The target is an addiction module component from Prolixibacter denitrificans, possibly one domain of the full protein. The site covers helices and loops near its N terminus, and the binder is an antibody Fv.

Target sequence: MNISLMKKIVREVDKNQIPESFLKGRTIESEADLSAVVESYRETVGTVKSVKSDEDLNKDIQEWAAKGSDK

Starting design: VH: QVQLPESGPRLVKPSETLSLTCSVSGEPITYFNVQWTWIRQHPGKGLEWIGNIDRDGDTNYSPSLKTRLTISIDTSKNQFYLRLNSATAADTAVYYCARALDVYSDDEYYPGDMLVWGQGTTVTVSS VL: DIVMTQSPLSLPVTPGEPASISCRSSQSLQDSDGDSLLDWYLQKPGQSPQLLIYLASTRESGVPDRFSGSGSGTYFTLKISRVEAEDVGVYYCMQALQYPLTFGQGTKVEIK

The predicted pose of the binder on its target:
Amino acid sequence: MNISLMKKIVREVDKNQIPESFLKGRTIESEADLSAVVESYRETVGTVKSVKSDEDLNKDIQEWAAKGSDK
Amino acid sequence: QVQLPESGPRLVKPSETLSLTCSVSGEPITYFNVQWTWIRQHPGKGLEWIGNIDRDGDTNYSPSLKTRLTISIDTSKNQFYLRLNSATAADTAVYYCARALDVYSDDEYYPGDMLVWGQGTTVTVSS
Amino acid sequence: DIVMTQSPLSLPVTPGEPASISCRSSQSLQDSDGDSLLDWYLQKPGQSPQLLIYLASTRESGVPDRFSGSGSGTYFTLKISRVEAEDVGVYYCMQALQYPLTFGQGTKVEIK
């Protein structure tokens, strides 16, 4: 296993507050795979926020703090 | 914006137990892939890693401190703790808690990098 | 335990000058994939440490590109292409290969 890739995955997951449940069943074996997963999550969150703000999923997303800290 | 304030007594007598609390704010302490970490900085010296704990209560301890050291977690309070028994003057330091992201690969955990640090609390061990 | 040794321990600089700090480990920090598990931290005056570089050469998010890390195995270098006043503080390398995590002694960078 490539530790460099795994450290990048963990950082992107943390930066975007991607929940553990969203990652289940996905395979990330490259930086391109990682980018695709992050983009898929961002699209999903955009759709869900308009309908289900303040739900359990929202806790995992943590909109108020983590989005602002990433630069 | 995760914050990690440390708290506890600033003065500890020799032979007594040094006890500190790290209060995690801005996220649940049960967030995955996190190793909740204690580090200290001795006066005029560098940094020393003490140990860590994950959300399941699994720990890694510095071998030099292991016989005196307990790190514990209370997920209902969103806190984790440091206890160091039989304190001596050598335990005088600034103590930090830190948030590290950890990697599991091929049946091994790899140590994480410390991304977020508390502000630090000074503990003096003196008569 | 892996011993980390930094040089120099004190580094006075003039703003606009480059700076270079070295770090040596008592054994290789390469994992099985050839990546070196070496971090650089900066502790600015009155502040807690902050991560600058991980995996020897990867900048953490928000770290200016004037900071660069290089090296592999047992010898590593942190370079600041042009030092700014806000770059003063103590720089630490740390090995992230195995427990216990161990730091170098620190390099104090200050304006001359």
């Amino acid at each position: 296993m490539n530790i460099s890739l795994m450290k990048k995955i963990v950082r992107e997951v943390d930066k975007n507050q991607i929940p553990e449940s969203f990652l289940k069943g996905r395979t990330i074996e490259s930086e391109a795979d990682l980018s695709a997963v992050v983009e898929s999550y961002r699209e999903t969150v955009g759709t869900v926020k308009s309908v289900k703000s303040d739900e359990d999923l929202n806790k995992d997303i943590q909109e108020w703090a983590a989005k602002g800290s990433d630069k | 914006q995760v914050q990690l304030p440390e708290s506890g007594p600033r003065l500890v007598k020799p032979s007594e137990t040094l006890s500190l609390t790290c209060s995690v704010s801005g996220e649940p302490i049960t967030y995955f892939n996190v190793q909740w970490t204690w580090i200290r900085q001795h006066p005029g010296k560098g940094l020393e890693w003490i140990g860590n704990i994950d959300r399941d209560g699994d720990t890694n301890y510095s071998p030099s401190l292991k016989t005196r050291l307990t790190i514990s977690i209370d997920t209902s309070k969103n806190q984790f703790y440091l206890r160091l028994n039989s304190a001596t003057a050598a335990d005088t330091a600034v103590y930090y808690c830190a948030r590290a992201l950890d990697v599991y690969s091929d049946d091994e955990y790899y140590p994480g990098d410390m991304l977020v640090w508390g502000q630090g609390t000074t503990v003096t061990v003196s008569s | 335990d892996i011993v980390m040794t930094q040089s120099p321990l004190s580094l006075p600089v003039t703003p606009g000058e480059p700076a270079s700090i070295s770090c040596r480990s008592s054994q290789s920090l390469q994992d099985s994939d050839g990546d070196s598990l070496l971090d650089w931290y900066l502790q600015k005056p009155g502040q807690s440490p902050q991560l600058l570089i991980y995996l020897a050469s990867t900048r953490e998010s928000g770290v200016p590109d004037r900071f660069s890390g290089s090296g592999s195995g047992t010898y590593f270098t942190l370079k600041i292409s042009r030092v700014e006043a806000e770059d003063v503080g103590v720089y630490y390398c740390m090995q992230a290969l195995q427990y216990p995590l161990t730091f170098g002694q620190g390099t104090k960078v200050e304006i001359k």

Binder residues are marked HC (heavy chain) or LC (light chain) and numbered sequentially along each chain; unmarked residues are the target's. The site mixes nonpolar residues such as I3, V10, V13 and L23 with charged K7, R11, D14 and E20. Every structure and binding effect described here is computed, not measured. Each variant is compared with the parent sequence, the best design so far.

What does HC Y31R do in CDR-H1?

Prediction: It is expected to help. Tyrosine only grazes V13, D14, Q17 and I18, whereas arginine hydrogen-bonds to the I18 backbone. Its long, flexible side chain probably suits reaching this loop. The variant becomes the parent sequence.

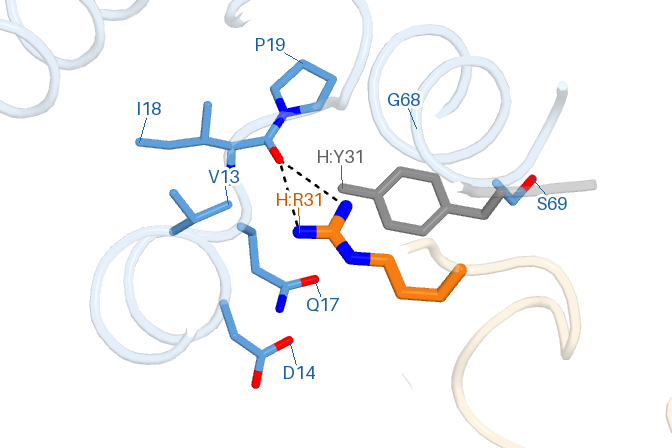
HC Y31R near V13, D14, Q17 and I18, with the old side chain gray, the new one orange and target residues blue. Throughout, dashed lines are the polar contacts of just the one model drawn; only those that persist from model to model count as bonds in the text.

How does HC D56S fare in CDR-H2?

Prediction: Binding is expected to stay about the same. Neither side chain makes lasting contact with the target, and the parent sequence stands.

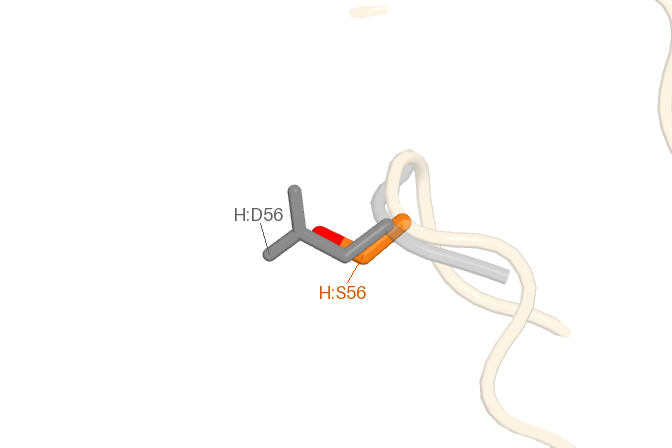
HC D56S, with no target residue close enough to draw.

What about HC R31V?

Prediction: This replacement is expected to hurt. Valine's short side chain cannot hydrogen-bond, and the link to I18 disappears. The pose also shifts, and HC F32 loses its packing against V13, P19 and L23.

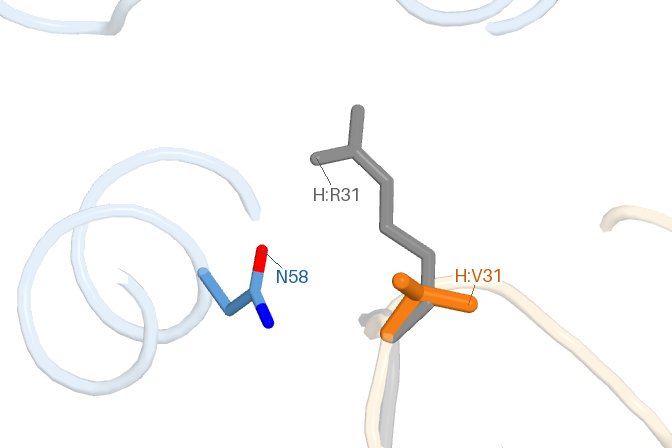
HC R31V near N58, with the old binder laid onto the new pose.

How does HC R31F compare?

Prediction: Phenylalanine is expected to hurt. It merely brushes D14 and gives up the I18 hydrogen bond. A new bond from HC S105 to the M1 backbone apparently does not compensate.

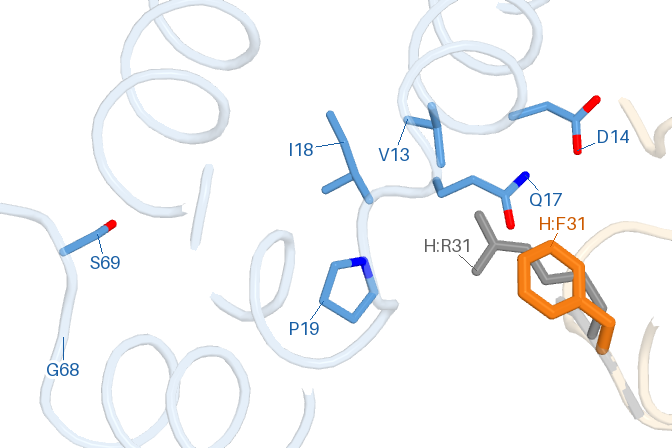
HC R31F near V13, D14, Q17 and I18.

What follows from HC L101E with HC S105A in CDR-H3?

Prediction: The pair is expected to hurt. Leucine lies against V10, R11 and D14. Glutamate still touches V10 and D14 and forms a salt bridge with R11, but its negative charge beside D14 may offset that gain. Alanine loses serine's packing on M1 and only skims I3 and M6, so either replacement could be responsible.

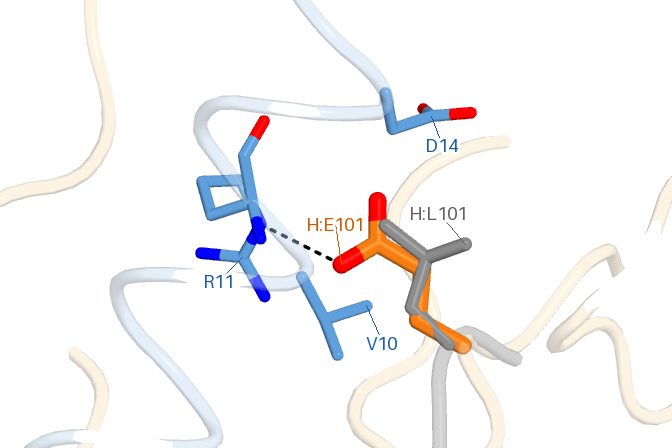
HC L101E beside V10, R11 and D14.

What happens with HC D54N and LC D35N?

Prediction: Together they are expected to help, and both enter the parent sequence. HC position 54 has no stable target contact before or after. In CDR-L1, LC position 35 trades a hydrogen bond and packing at S4 for packing on I3. Both replacements remove a negative charge, but the contacts do not clearly explain the gain.

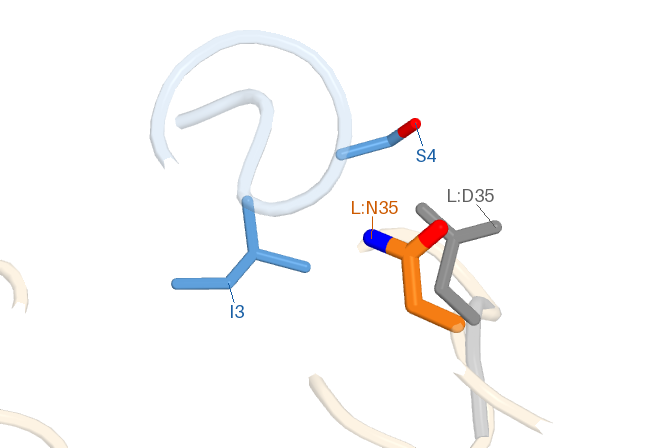
LC D35N near I3 and S4, with the old binder laid onto the new pose.

What does LC L55K change in CDR-L2?

Prediction: Little net change is expected, so leucine stays. Its packing on S4 and K7 vanishes with lysine, as do the HC D113 salt bridge to K7 and the LC L37 contact with I3. HC S105 moves from M1 to M6, and LC D33 gains a hydrogen bond to the S4 backbone, perhaps balancing the losses.

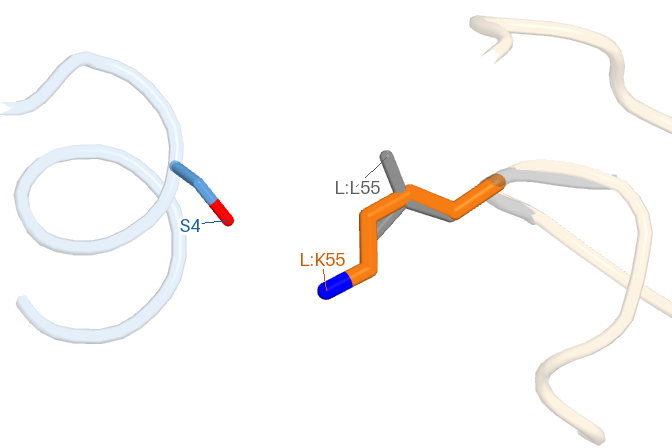
LC L55K near S4, with the old binder laid onto the new pose.

How do HC N33W and LC Y54Q fare together?

Prediction: They are expected to make little difference and are not kept. Tryptophan extends asparagine's contact with V10 to V13 and L23. Glutamine, however, barely reaches R11, where the framework tyrosine rests against K7 and R11. HC V103 also loses V10, and HC D113 its salt bridge with R11. Gains and losses may cancel.

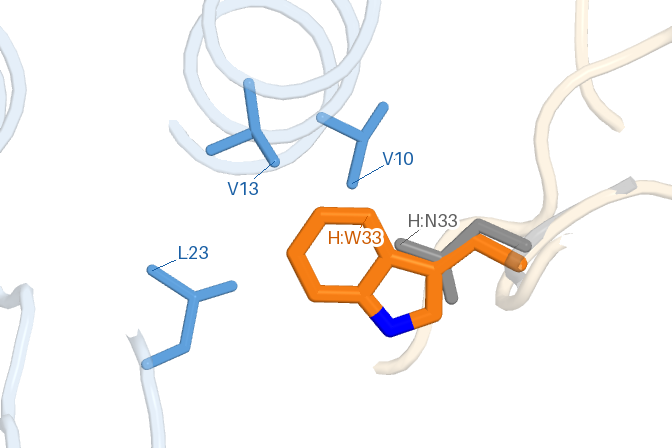
HC N33W beside V10, V13 and L23.

What comes of HC F32W with LC N35T?

Prediction: This variant is expected to hurt. Tryptophan covers the same residues as phenylalanine: V13, P19, E20 and L23. Threonine packs on S4 instead of I3, while LC D31 picks up I3. These contacts offer no clear cause.

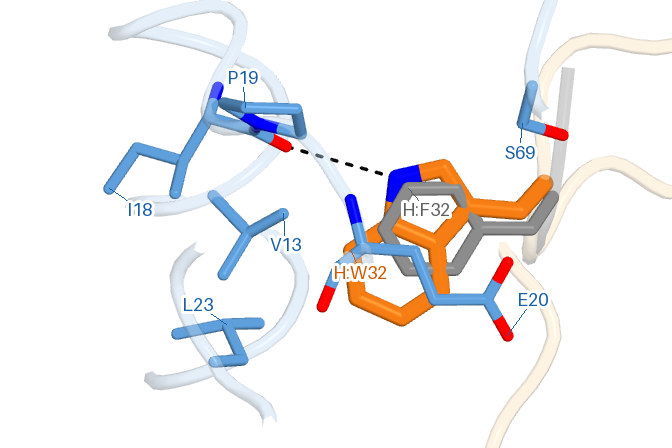
HC F32W near V13, P19, E20 and L23, with the old binder laid onto the new pose.

What is the effect of HC R31W?

Prediction: The replacement is expected to hurt. In this parent sequence, arginine hydrogen-bonds to the backbones of V13 and I18 and touches K71. Tryptophan lies against Q17 and I18 instead, suggesting that packing is a poor substitute for those bonds.

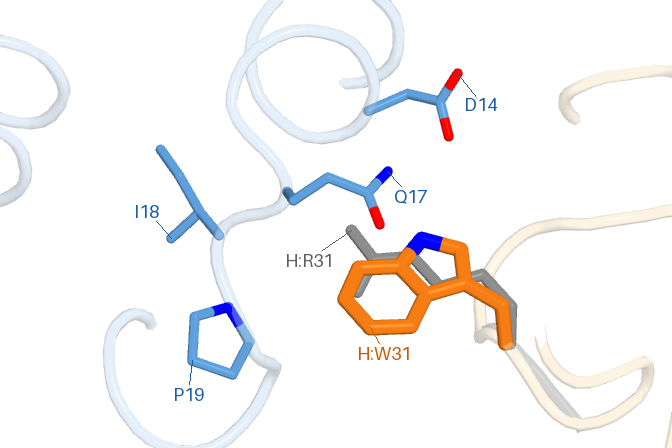
HC R31W near D14, Q17, I18 and P19, with the old binder laid onto the new pose.

What about HC P28S with HC R31Y?

Prediction: The combination is expected to hurt badly. Tyrosine loses arginine's backbone bonds and only grazes V13, D14, Q17 and I18, while HC V103 slips off V10. HC position 28 has no lasting target contact either way, though removing proline could loosen the loop. The earlier comparison of tyrosine and arginine suggests that HC R31Y explains at least part of the loss.

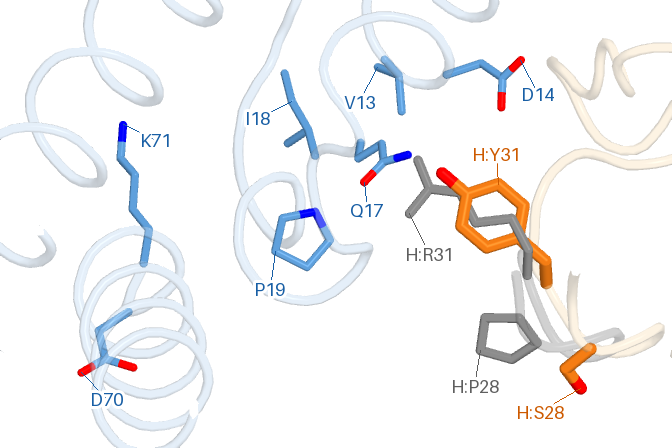
HC R31Y and HC P28S, with V13, D14, Q17, I18 and K71.

How does HC R31V behave in the current parent sequence?

Prediction: Again it is expected to hurt. Valine keeps no steady hold on the target, giving up the bonds to V13 and I18 and the contact with K71.

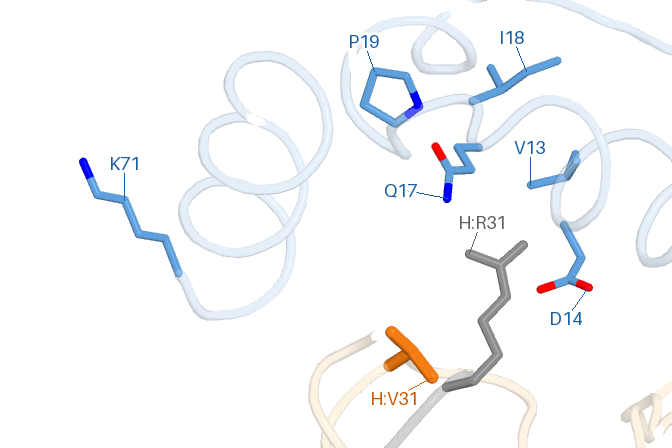
HC R31V near V13, I18 and K71.

What do HC Y110F and LC L37M do?

Prediction: These conservative replacements are expected to hurt. Both positions still pack on I3, but phenylalanine, lacking tyrosine's hydroxyl, no longer touches M1. HC S105 gains M6 and HC V103 loses V10. Neither replacement is tested alone, so the cause is uncertain.

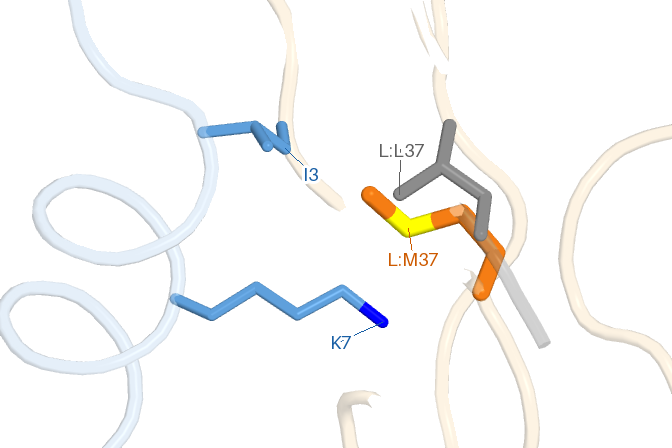
LC L37M near I3 and K7.

What results from HC L101Y with LC L55D?

Prediction: They are expected to hurt considerably. Tyrosine retains leucine's packing on V10, R11 and D14 and adds a hydrogen bond to D14. Aspartate gives up S4 but keeps K7 and forms a salt bridge with it. HC V103 loses V10. The contacts hardly explain so large a loss, although burying polar groups can cost more than their new bonds repay.

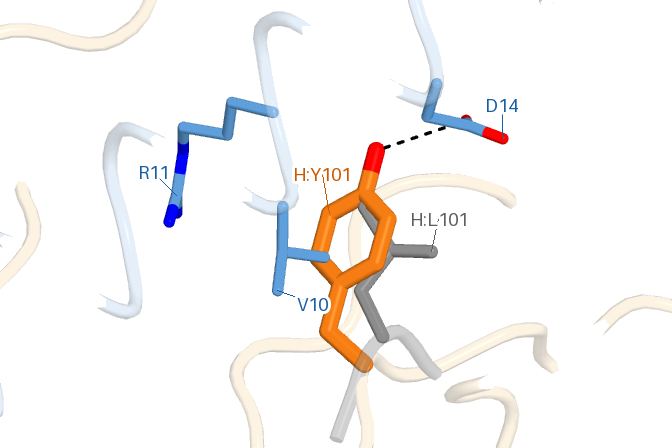
HC L101Y beside V10, R11 and D14.

How do HC D102S and HC V103G affect binding?

Prediction: The pair is expected to help, and both join the parent sequence. Aspartate only brushes V10, while valine packs on M6 and V10; serine and glycine each just skim both. HC S105 switches from packing on M1 to hydrogen-bonding with its backbone. Smaller residues and one less charge may let CDR-H3 settle more comfortably.

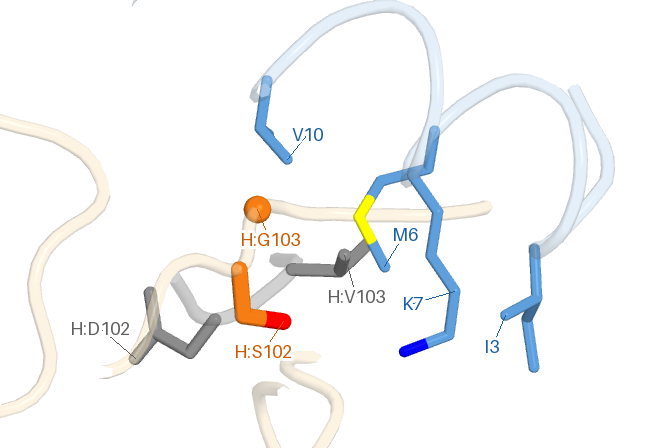
HC V103G and HC D102S near I3, M6, K7 and V10.

What about HC N33F with HC G103V?

Prediction: This variant is expected to hurt greatly. Phenylalanine adds V13 to asparagine's contact with V10, and valine presses on I3, M6, K7 and V10, where glycine barely meets the helix. HC S105 packs on M1 again, and LC D33 loses N2. Crowding is plausible, but cannot be pinned on either replacement.

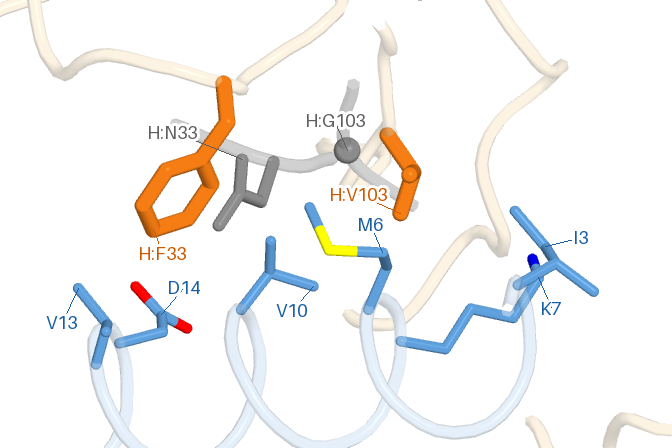
HC G103V and HC N33F near I3, M6, K7, V10 and V13.

What happens with HC R99Y and HC S102I?

Prediction: The two are expected to hurt severely. In the parent sequence, arginine forms a salt bridge with D14, and serine lightly touches M6 and V10. The variant cannot be placed reliably on the target, so its contacts are unknown. Losing the charge pair or adding bulk beside the helix could be responsible.

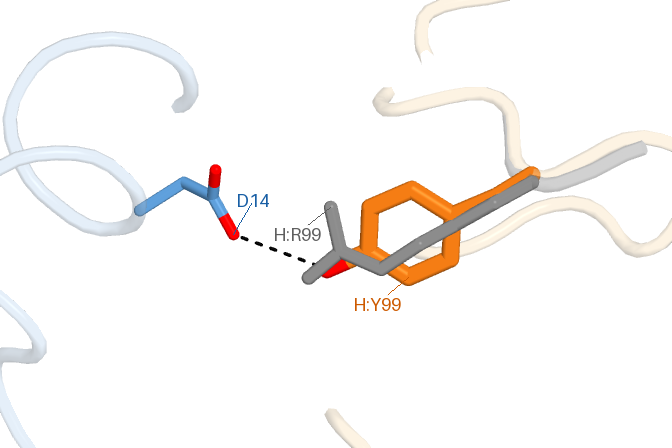
HC R99Y near D14.

The best design carries HC Y31R, HC D54N, HC D102S, HC V103G and LC D35N. It is predicted to bind far better than the starting design, with moderate confidence in the modelled interface.

Final design: VH: QVQLPESGPRLVKPSETLSLTCSVSGEPITRFNVQWTWIRQHPGKGLEWIGNINRDGDTNYSPSLKTRLTISIDTSKNQFYLRLNSATAADTAVYYCARALSGYSDDEYYPGDMLVWGQGTTVTVSS VL: DIVMTQSPLSLPVTPGEPASISCRSSQSLQDSDGNSLLDWYLQKPGQSPQLLIYLASTRESGVPDRFSGSGSGTYFTLKISRVEAEDVGVYYCMQALQYPLTFGQGTKVEIK

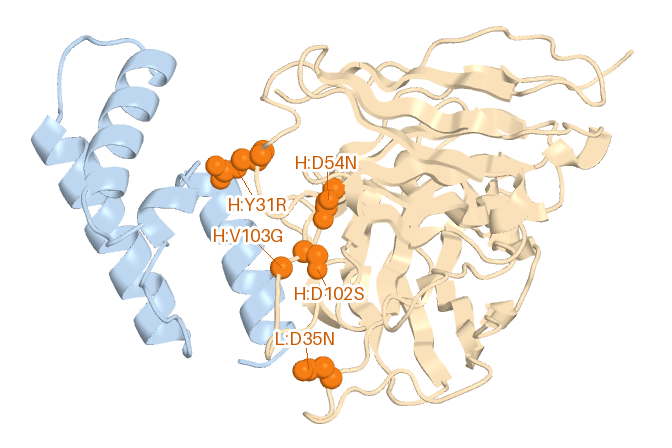
The final complex, with the target pale blue, the binder pale orange and side chains that differ from the start as orange spheres.

The predictions most clearly favor arginine at HC position 31, where it can donate a hydrogen bond to the I18 backbone; valine and the aromatic residues tried all fare worse. The favored design meets charges with their opposites: HC R99 with D14, HC R55 with E20, HC D113 with K7 and R11, and LC E60 with R11. Its main packing comes from aromatic or aliphatic side chains: HC F32 against V13, P19, E20 and L23, HC L101 against V10 and D14, HC Y110 and LC L37 against I3, and LC Y54 against K7 and R11.

On the evidence of paired replacements only, the predictions also favor small residues at HC positions 102 and 103 and neutral asparagine at HC position 54 and LC position 35. The same kind of evidence argues against added bulk in CDR-H3 beside M6 and V10, an acidic residue at HC position 101 next to D14, and giving up HC R99.